Minibinder design against pancreas/duodenum homeobox protein 1

The target was pancreas/duodenum homeobox protein 1 from Thermodesulfobacteriota.

Target sequence: MSNYHTVFNKELLLSVFPPERTDEFFEALFGGAEEGAYDIELSFVQGSEDQLEFSLDLLQRQGKCLVCSLTYGLPQVFSRHPIININKMVKELLLAVNKDSSTAKWKLNNTQEISKQKHSIPLIVTF

Starting minibinder sequence: GKEEIKKLLRELMEIADPRFRMAFAMALFNVDDMDEEEIIEMLRRMIEVYKESGGDEKALKLLKRYLKRLAAN

Predicted complex (target, then binder):
Amino acid sequence: MSNYHTVFNKELLLSVFPPERTDEFFEALFGGAEEGAYDIELSFVQGSEDQLEFSLDLLQRQGKCLVCSLTYGLPQVFSRHPIININKMVKELLLAVNKDSSTAKWKLNNTQEISKQKHSIPLIVTF
Amino acid sequence: GKEEIKKLLRELMEIADPRFRMAFAMALFNVDDMDEEEIIEMLRRMIEVYKESGGDEKALKLLKRYLKRLAAN
């Protein structure tokens, strides 16, 4: 079964990383979710027999400055942050396609500045 | 080394344009895991973004001064 786009639809991705997790992240870091300059959204990019690519999309909030946030340093933060919790995300994503997360590896690649309003942190899952 | 960069970031959080306060705070959390070249690149990027976004000259001058000090070592 290799129809990954059907499985990784918007509803599933929102259940894996809901908007509330972004607010929890900023609340924990700064004491207020409104301090955050961006929303974080999980999206699916592509998949193959042994690899899935997702993206953590950083979407500029109204009246905020995403570029000012210096997002290129975020992969190191996100990789280890208990609220973002990449390990849990990967586990849930692999369960959706009946793959065992215990033998899988993942990494976050460098932030890509797609536009002034959108940055992308690629999440590569190898199984 | 890293204690001076942490002091810089804390100072910038007090004096700089509020739009950048989050970037300085996130950098402060990361700095212990960064090597010197990564710190230099971070400062160059901060200066570039700060200039493009119209940040105040006081903070920009401070960033440039610390970058010059690190690059000389």
């Amino acid at each position: 079964m290799s129809n990954y786009h059907t499985v990784f639809n918007k509803e599933l991705l929102l259940s894996v990383f809901p908007p509330e997790r972004t607010d929890e992240f900023f609340e924990a870091l700064f004491g207020g979710a409104e301090e955050g300059a961006y929303d974080i959204e999980l999206s699916f990019v592509q998949g193959s027999e042994d690899q899935l690519e997702f993206s953590l999309d950083l979407l500029q909030r109204q009246g905020k400055c995403l570029v000012c946030s210096l997002t290129y340093g975020l992969p190191q933060v996100f990789s280890r942050h208990p609220i973002i919790n990449i390990n849990k995300m990967v586990k849930e994503l692999l369960l959706a396609v009946n793959k065992d997360s215990s033998t899988a590896k993942w990494k976050l690649n460098n932030t890509q500045e797609i536009s002034k309003q959108k940055h992308s942190i690629p999440l590569i899952v190898t199984f | 080394g890293k204690e001076e960069i942490k002091k810089l970031l804390r100072e910038l959080m007090e004096i700089a344009d509020p739009r950048f306060r989050m970037a300085f705070a996130m950098a402060l959390f990361n700095v212990d895991d960064m090597d010197e070249e990564e710190i230099i690149e971070m400062l160059r990027r901060m200066i570039e973004v700060y200039k493009e976004s119209g940040g105040d000259e006081k903070a920009l001058k401070l960033l440039k001064r610390y970058l010059k000090r690190l690059a000389a070592n």

All structures and binding outcomes here were predicted by computer, and none was measured.

The first mutant changed binder Met22 to Leu, in helix 2. The starting design had no reliable placement on the target, so no contacts could be assigned to the methionine. After the edit, the binder was predicted to bind about as before. Trading a flexible hydrophobic side chain for a branched one left the placement uncertain, and the starting sequence remained the working design.

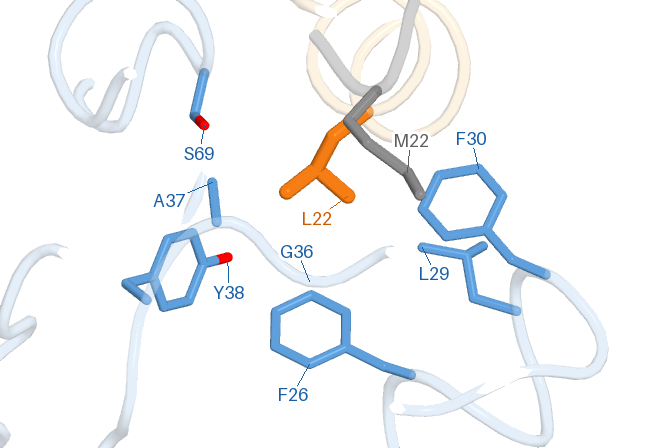
Binder Met22 to Leu, with the old side chain in gray, the new one in orange, and target residues including Phe26, Phe30 and Tyr38 in blue. The close-ups each come from a single predicted structure, whose polar contacts are dashed; some don't hold up in repeat predictions, and the text doesn't count them.

Binder Ala25 to Glu replaced a small helix 2 residue whose partners were likewise unknown. Predicted affinity decreased relative to the working design, and the edit was dropped. A larger, charged side chain may have been unwelcome here, but the mutant gave no dependable contacts to explain the loss.

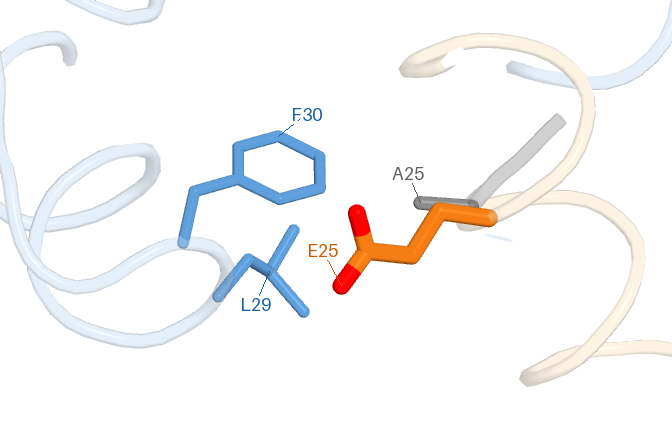
Binder Ala25 to Glu, with target Leu29 and Phe30.

Binder Phe20 to Met exchanged an aromatic ring in helix 2, again without assigned contacts, for a flexible chain. Computed binding went down, so the phenylalanine stayed. The binder still had no settled position, which left the cause open.

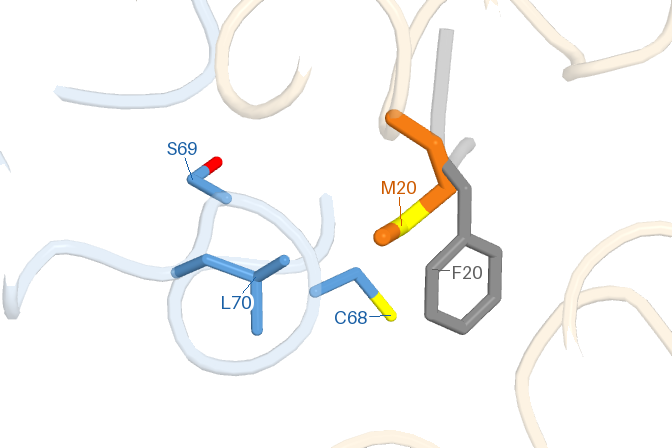
Binder Phe20 to Met, with target Cys68, Ser69 and Leu70.

Binder Phe20 to Gly removed the same side chain altogether. This was a predicted loss for binding and was not kept. No clear interface emerged. Glycine tends to destabilize helices, but since methionine also fared worse, the missing ring was a plausible common cause.

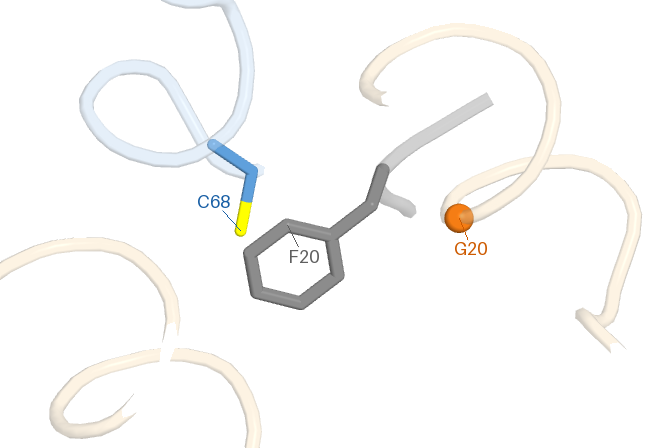
Binder Phe20 to Gly, with target Cys68.

The next mutant changed binder Met26 to Ile, at another helix 2 position with no established partners. After this edit, the binder was expected to bind more tightly, and it became the working design. It now took up a well-defined position, with Ile26 against target Gly73 and Leu74. A glycine leaves a shallow hollow on a helix surface, and the stiffer, branched isoleucine may have settled there more readily than methionine.

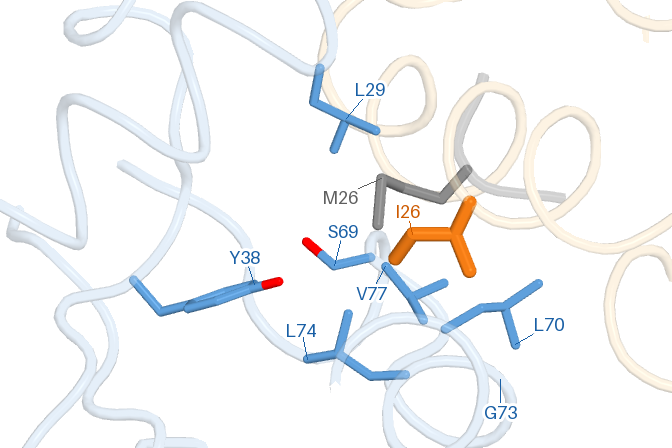
Binder Met26 to Ile, with target residues including Leu29, Gly73, Leu74 and Val77.

One mutant combined binder Arg21 to Leu, Asn30 to Asp and Asp33 to Arg in helix 2 with Arg45 to His in helix 3. Arg21 had formed a salt bridge with target Glu35, and Asp33 another with target Arg80. Asn30 had hydrogen-bonded to target Arg80 and the backbone of target Gly73, while Arg45 had lain against target Tyr72 and paired with target Glu113. Predicted affinity fell far below that of the working design, and the set was discarded. The binder no longer had a reliable placement. Removing favorable charge pairs and putting an arginine opposite target Arg80 could both have hurt, though no single edit could be blamed.

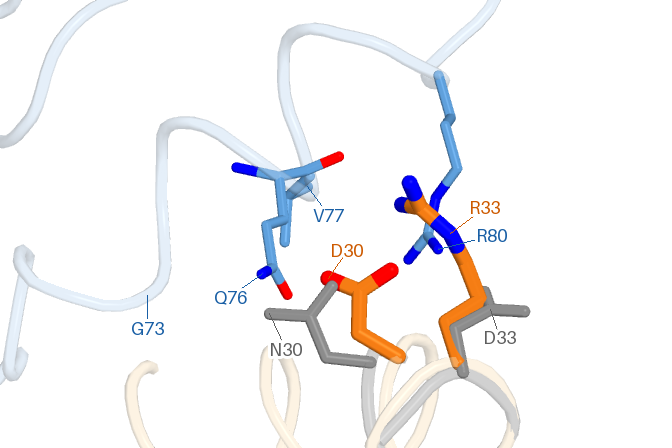
Binder Asn30 to Asp and Asp33 to Arg, laid onto the earlier design's pose, with target Gly73, Gln76, Val77 and Arg80.

Binder Ala23 to Thr enlarged a helix 2 residue that had nestled against target Ser69 and Leu70. Modelled binding went down, and the alanine was retained. The binder's position became uncertain, perhaps because threonine's branched, partly polar side chain did not fit where a methyl group had met the target.

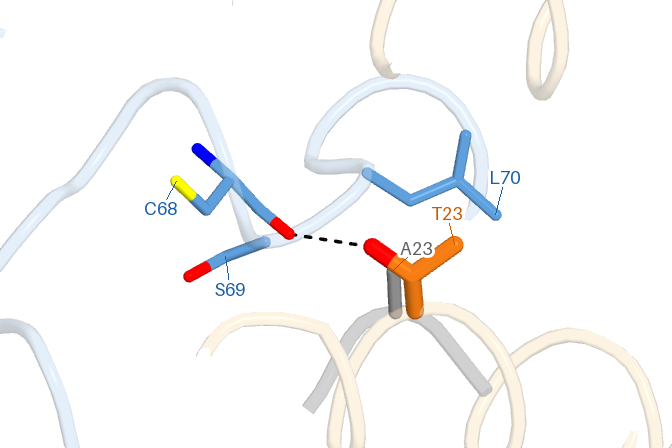
Binder Ala23 to Thr, with target Cys68, Ser69 and Leu70.

Binder Ser53 to Tyr altered a helix 3 residue that had only grazed target Val67 and Cys68. The edit was a predicted gain for binding and entered the working design. Tyr53 rested against both residues and also reached target Cys65. Its ring probably spanned a gap that serine had left open, covering a largely nonpolar patch.

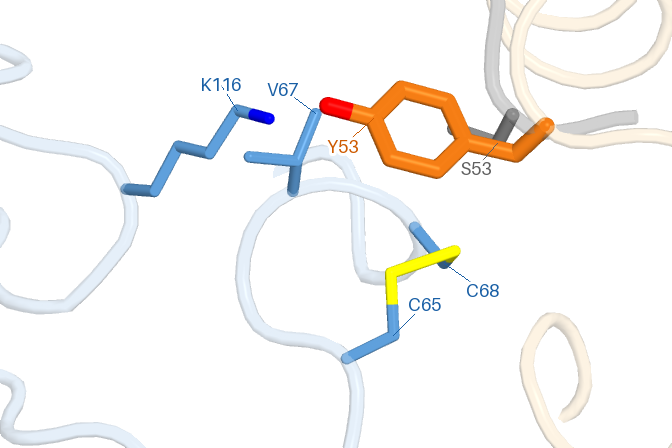
Binder Ser53 to Tyr, with target Cys65, Val67, Cys68 and Lys116.

Binder Met22 to Leu was then tried in this background, where the methionine had sat among target Phe26, Phe30, Tyr38 and Ser69. After the edit, the binder was predicted to bind more loosely, and the mutant was set aside. Leu22 kept those partners and added target Ala37. Nearby, binder Ile26 gained target Phe25, Leu29 and Val77 but left target Gly73, and binder Ala25 lost target Leu29. The helix seemed to have shifted, although the contacts did not clearly explain the decline.

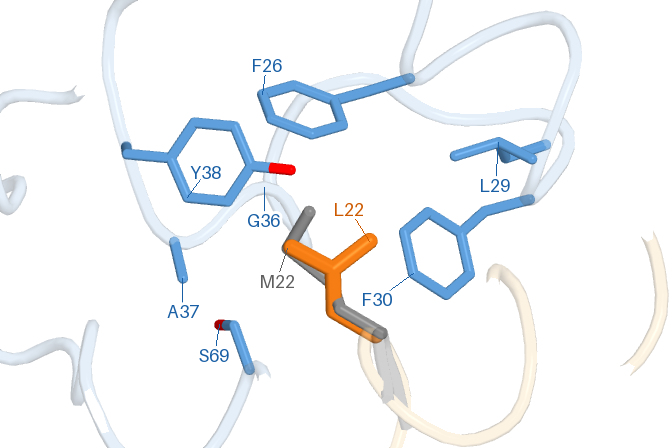
Binder Met22 to Leu, with target residues including Phe26, Phe30, Ala37 and Tyr38.

Binder Arg19 to Phe replaced a helix 2 side chain that had lain along target Cys65 and Cys68. Computed affinity decreased sharply relative to the working design, which kept its arginine. The mutant could not be placed with confidence. A rigid ring may have been unable to follow the surface as the long, flexible arginine had.

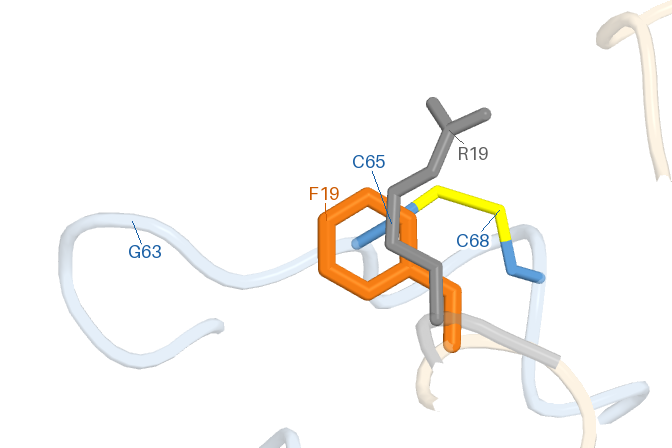
Binder Arg19 to Phe, with target Gly63, Cys65 and Cys68.

Another mutant joined binder Met22 to Leu, Phe29 to Tyr and Asp33 to Val in helix 2 with Glu38 to Gln in helix 3. Met22 had contacted target Phe26, Phe30, Tyr38 and Ser69, and Phe29 had contacted target Leu29, Val77, Arg80 and His81. Asp33 had held its salt bridge to target Arg80, while Glu38 had no lasting partner. Predicted binding went up, and all four edits were carried forward.

Binder Tyr29 kept the ring's contacts and added a backbone hydrogen bond with target Arg80, against which Val33 now packed without a charge pair. Leu22 added target Ala37, Gln38 brushed target Gln76, and binder Ile26 exchanged target Gly73 for target Leu29 and Val77. The new hydrogen bond may have helped, but the gain belonged to the set, especially as Leu22 alone had been unfavorable in the same background.

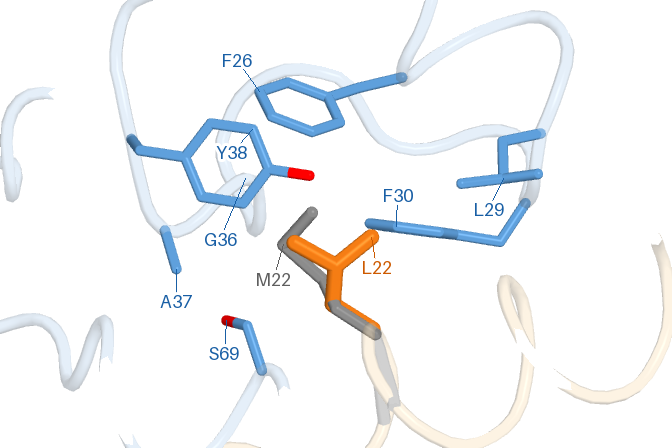
Binder Met22 to Leu within the combined mutant, with target residues including Phe26, Phe30, Ala37 and Tyr38.

Binder Ile15 to Glu changed a helix 1 residue that had made no persistent contact with the target. In the prediction this was a non-event for binding, and it was not adopted. The glutamate found no partner either, suggesting that the position lay outside the interface.

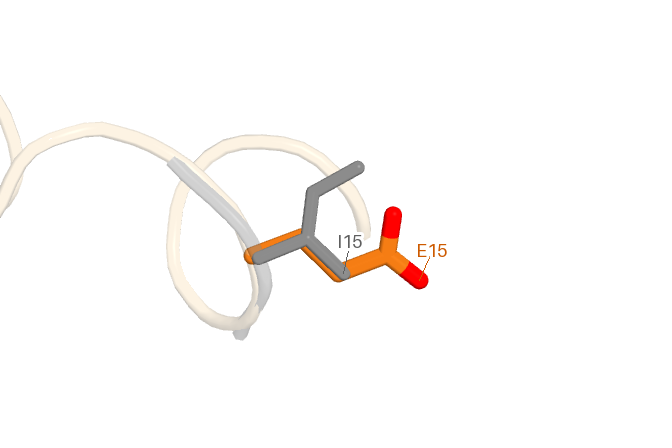
Binder Ile15 to Glu, with no target residue near enough to be drawn.

Binder Arg21 to Tyr replaced the helix 2 residue that had paired with target Glu35. After this edit, the binder was expected to bind far more loosely, so the arginine stayed. Tyr21 made no stable contact with the target. Binder Asn30 gained target Val77, but binder Leu22, Ile26 and Tyr53 lost target Ser69, Val77 and Cys65, respectively. A neutral ring could not replace the salt bridge, which probably helped seat the whole binder. That reading also fitted the earlier mutant containing Leu21.

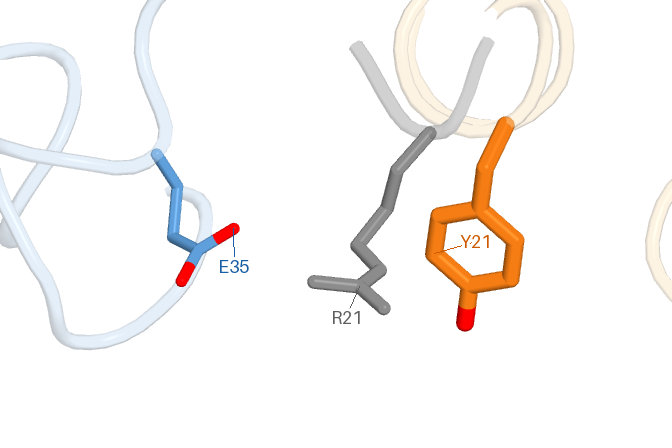
Binder Arg21 to Tyr, with target Glu35.

Binder Phe20 to Leu and Ile26 to Val in helix 2 came together with Glu41 to Ala and Tyr53 to Phe in helix 3. Phe20 had leaned on target Cys68, and Ile26 on target Leu29, Leu74 and Val77. Glu41 had skimmed target Tyr72, and Tyr53 had covered target Cys65, Val67 and Cys68. Modelled affinity dropped steeply relative to the working design, and none of the edits was kept.

Binder Leu20 scarcely reached target Cys68, Val26 met only target Gly73 and Leu74, and Ala41 had no regular partner. Phe53 preserved the tyrosine's contacts, and binder Val49 gained target Cys68. Shrinking several side chains at once probably thinned the packing, though their separate effects were unknown.

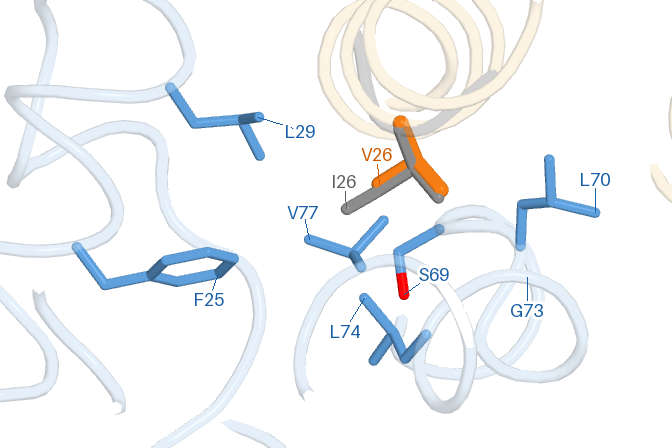
Binder Ile26 to Val, with target residues including Leu29, Gly73, Leu74 and Val77.

Binder Met34 to Gln lay in the loop between helices 2 and 3, where the methionine had made glancing contact with target Gln76. Computed binding went up, and this mutant became the working design. Gln34 hydrogen-bonded to target Gln76, and binder Ile26 regained target Gly73. An amide can both donate and accept hydrogen bonds, which likely suited this polar neighbor better than methionine did.

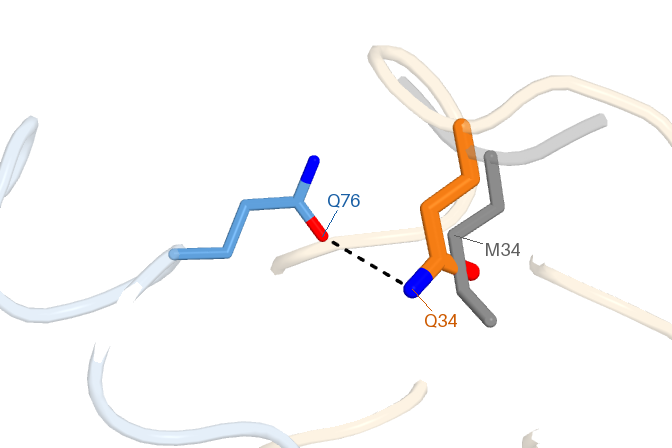
Binder Met34 to Gln, with target Gln76.

Binder Met46 to Leu changed a helix 3 residue that had pressed against target Leu70. This was a large predicted loss for binding, and the methionine was retained. Leu46 hardly reached target Leu70, which binder Met42 now contacted. Binder Asn30 and Gln34 gained some packing, but binder Arg19 lost target Cys68, and binder Tyr29 lost both target Leu29 and its hydrogen bond with target Arg80. The shorter, branched leucine may have made the binder sit differently, disturbing contacts well beyond the edit.

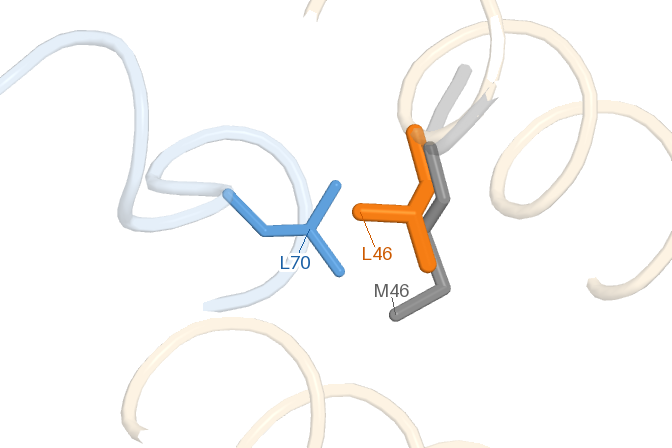
Binder Met46 to Leu, with target Leu70.

Binder Arg45 to Val shortened the adjacent helix 3 residue, which had rested on target Tyr72. After the edit, the binder was predicted to bind much as before, and the working design was unchanged. Val45 lay against target Leu70 instead, so one packing contact may simply have made up for the other.

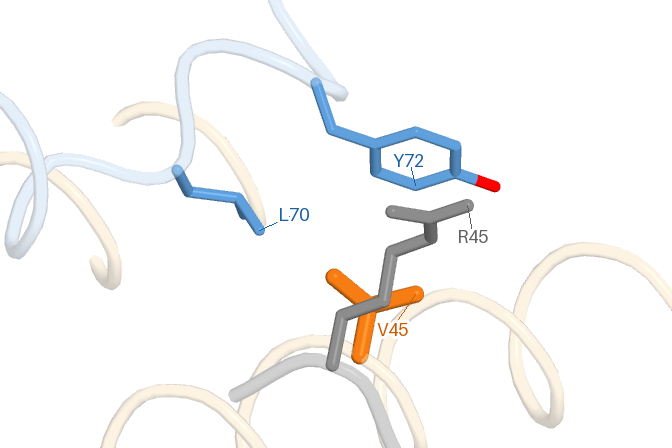
Binder Arg45 to Val, with target Leu70 and Tyr72.

A further mutant combined binder Leu22 to Val, Tyr29 to Phe and Val33 to Glu in helix 2 with Gln38 to Asn in helix 3. Leu22 had touched target Phe26, Phe30, Tyr38 and Ser69. Tyr29 had touched target Leu29, Val77, Arg80 and His81, with its backbone hydrogen bond to Arg80. Val33 had lain against target Gln76 and Arg80, and Gln38 had just reached target Gln76. Predicted affinity decreased greatly relative to the working design, and the set was dropped.

Binder Val22 lost target Tyr38, and Phe29 lost target Leu29 and the hydrogen bond. Glu33 formed a salt bridge with target Arg80, Asn38 hydrogen-bonded to target Gln76, and packing shifted elsewhere. The new polar contacts apparently did not offset the poorer fit at binder positions 22 and 29, although no edit was isolated.

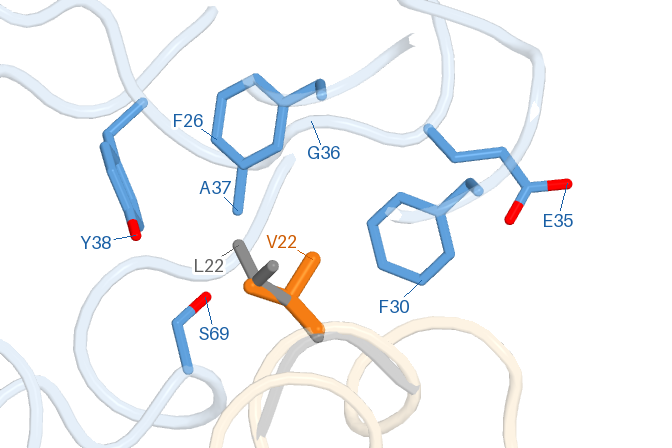
Binder Leu22 to Val, with target residues including Phe26, Phe30, Tyr38 and Ser69.

The best design overall was the one reached with binder Met34 to Gln. It also carried Met22 to Leu, Met26 to Ile, Phe29 to Tyr, Asp33 to Val, Glu38 to Gln and Ser53 to Tyr. It had a confidently modelled interface and was predicted to bind far better than the start.

Final sequence: GKEEIKKLLRELMEIADPRFRLAFAIALYNVDVQDEEQIIEMLRRMIEVYKEYGGDEKALKLLKRYLKRLAAN

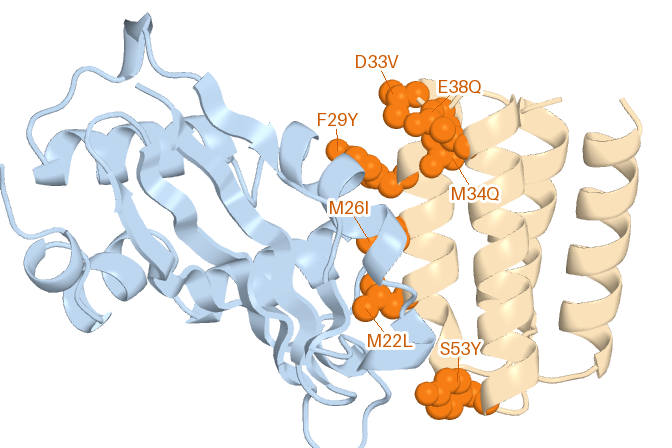
The final complex, with the target in pale blue, the binder in pale orange, and side chains that differ from the start as orange spheres.

The predictions favored a binder with a hydrophobic face on helix 2. At its center, isoleucine at position 26 met target Leu29, Gly73, Leu74 and Val77. Leucine or methionine at 22 fitted the target's aromatic cluster of Phe26, Phe30 and Tyr38, with leucine accepted only alongside other edits. That same set supplied tyrosine at 29 and valine at 33, both against target Arg80. Small alanines were preferred at binder positions 23 and 25, as were arginine at 19 and phenylalanine at 20 beside target Cys68. On helix 3, reach appeared to matter, with methionine at 46 for target Leu70 and an aromatic ring at 53 for target Val67 and Cys68.

Around that packing, the predictions favored matched polar partners: binder Arg21 for target Glu35 and binder Gln34 for target Gln76. Binder Asn30 hydrogen-bonded to target Gly73 and Arg80, though it was never edited alone. Binder positions 15 and 45 each tolerated a substitution without benefit. The predictions argued against removing the positive charge at 21, placing a ring at 19, putting larger polar residues at 23 or 25, and shortening the hydrophobic side chains that reached the target, even by a swap as mild as Met46 to Leu.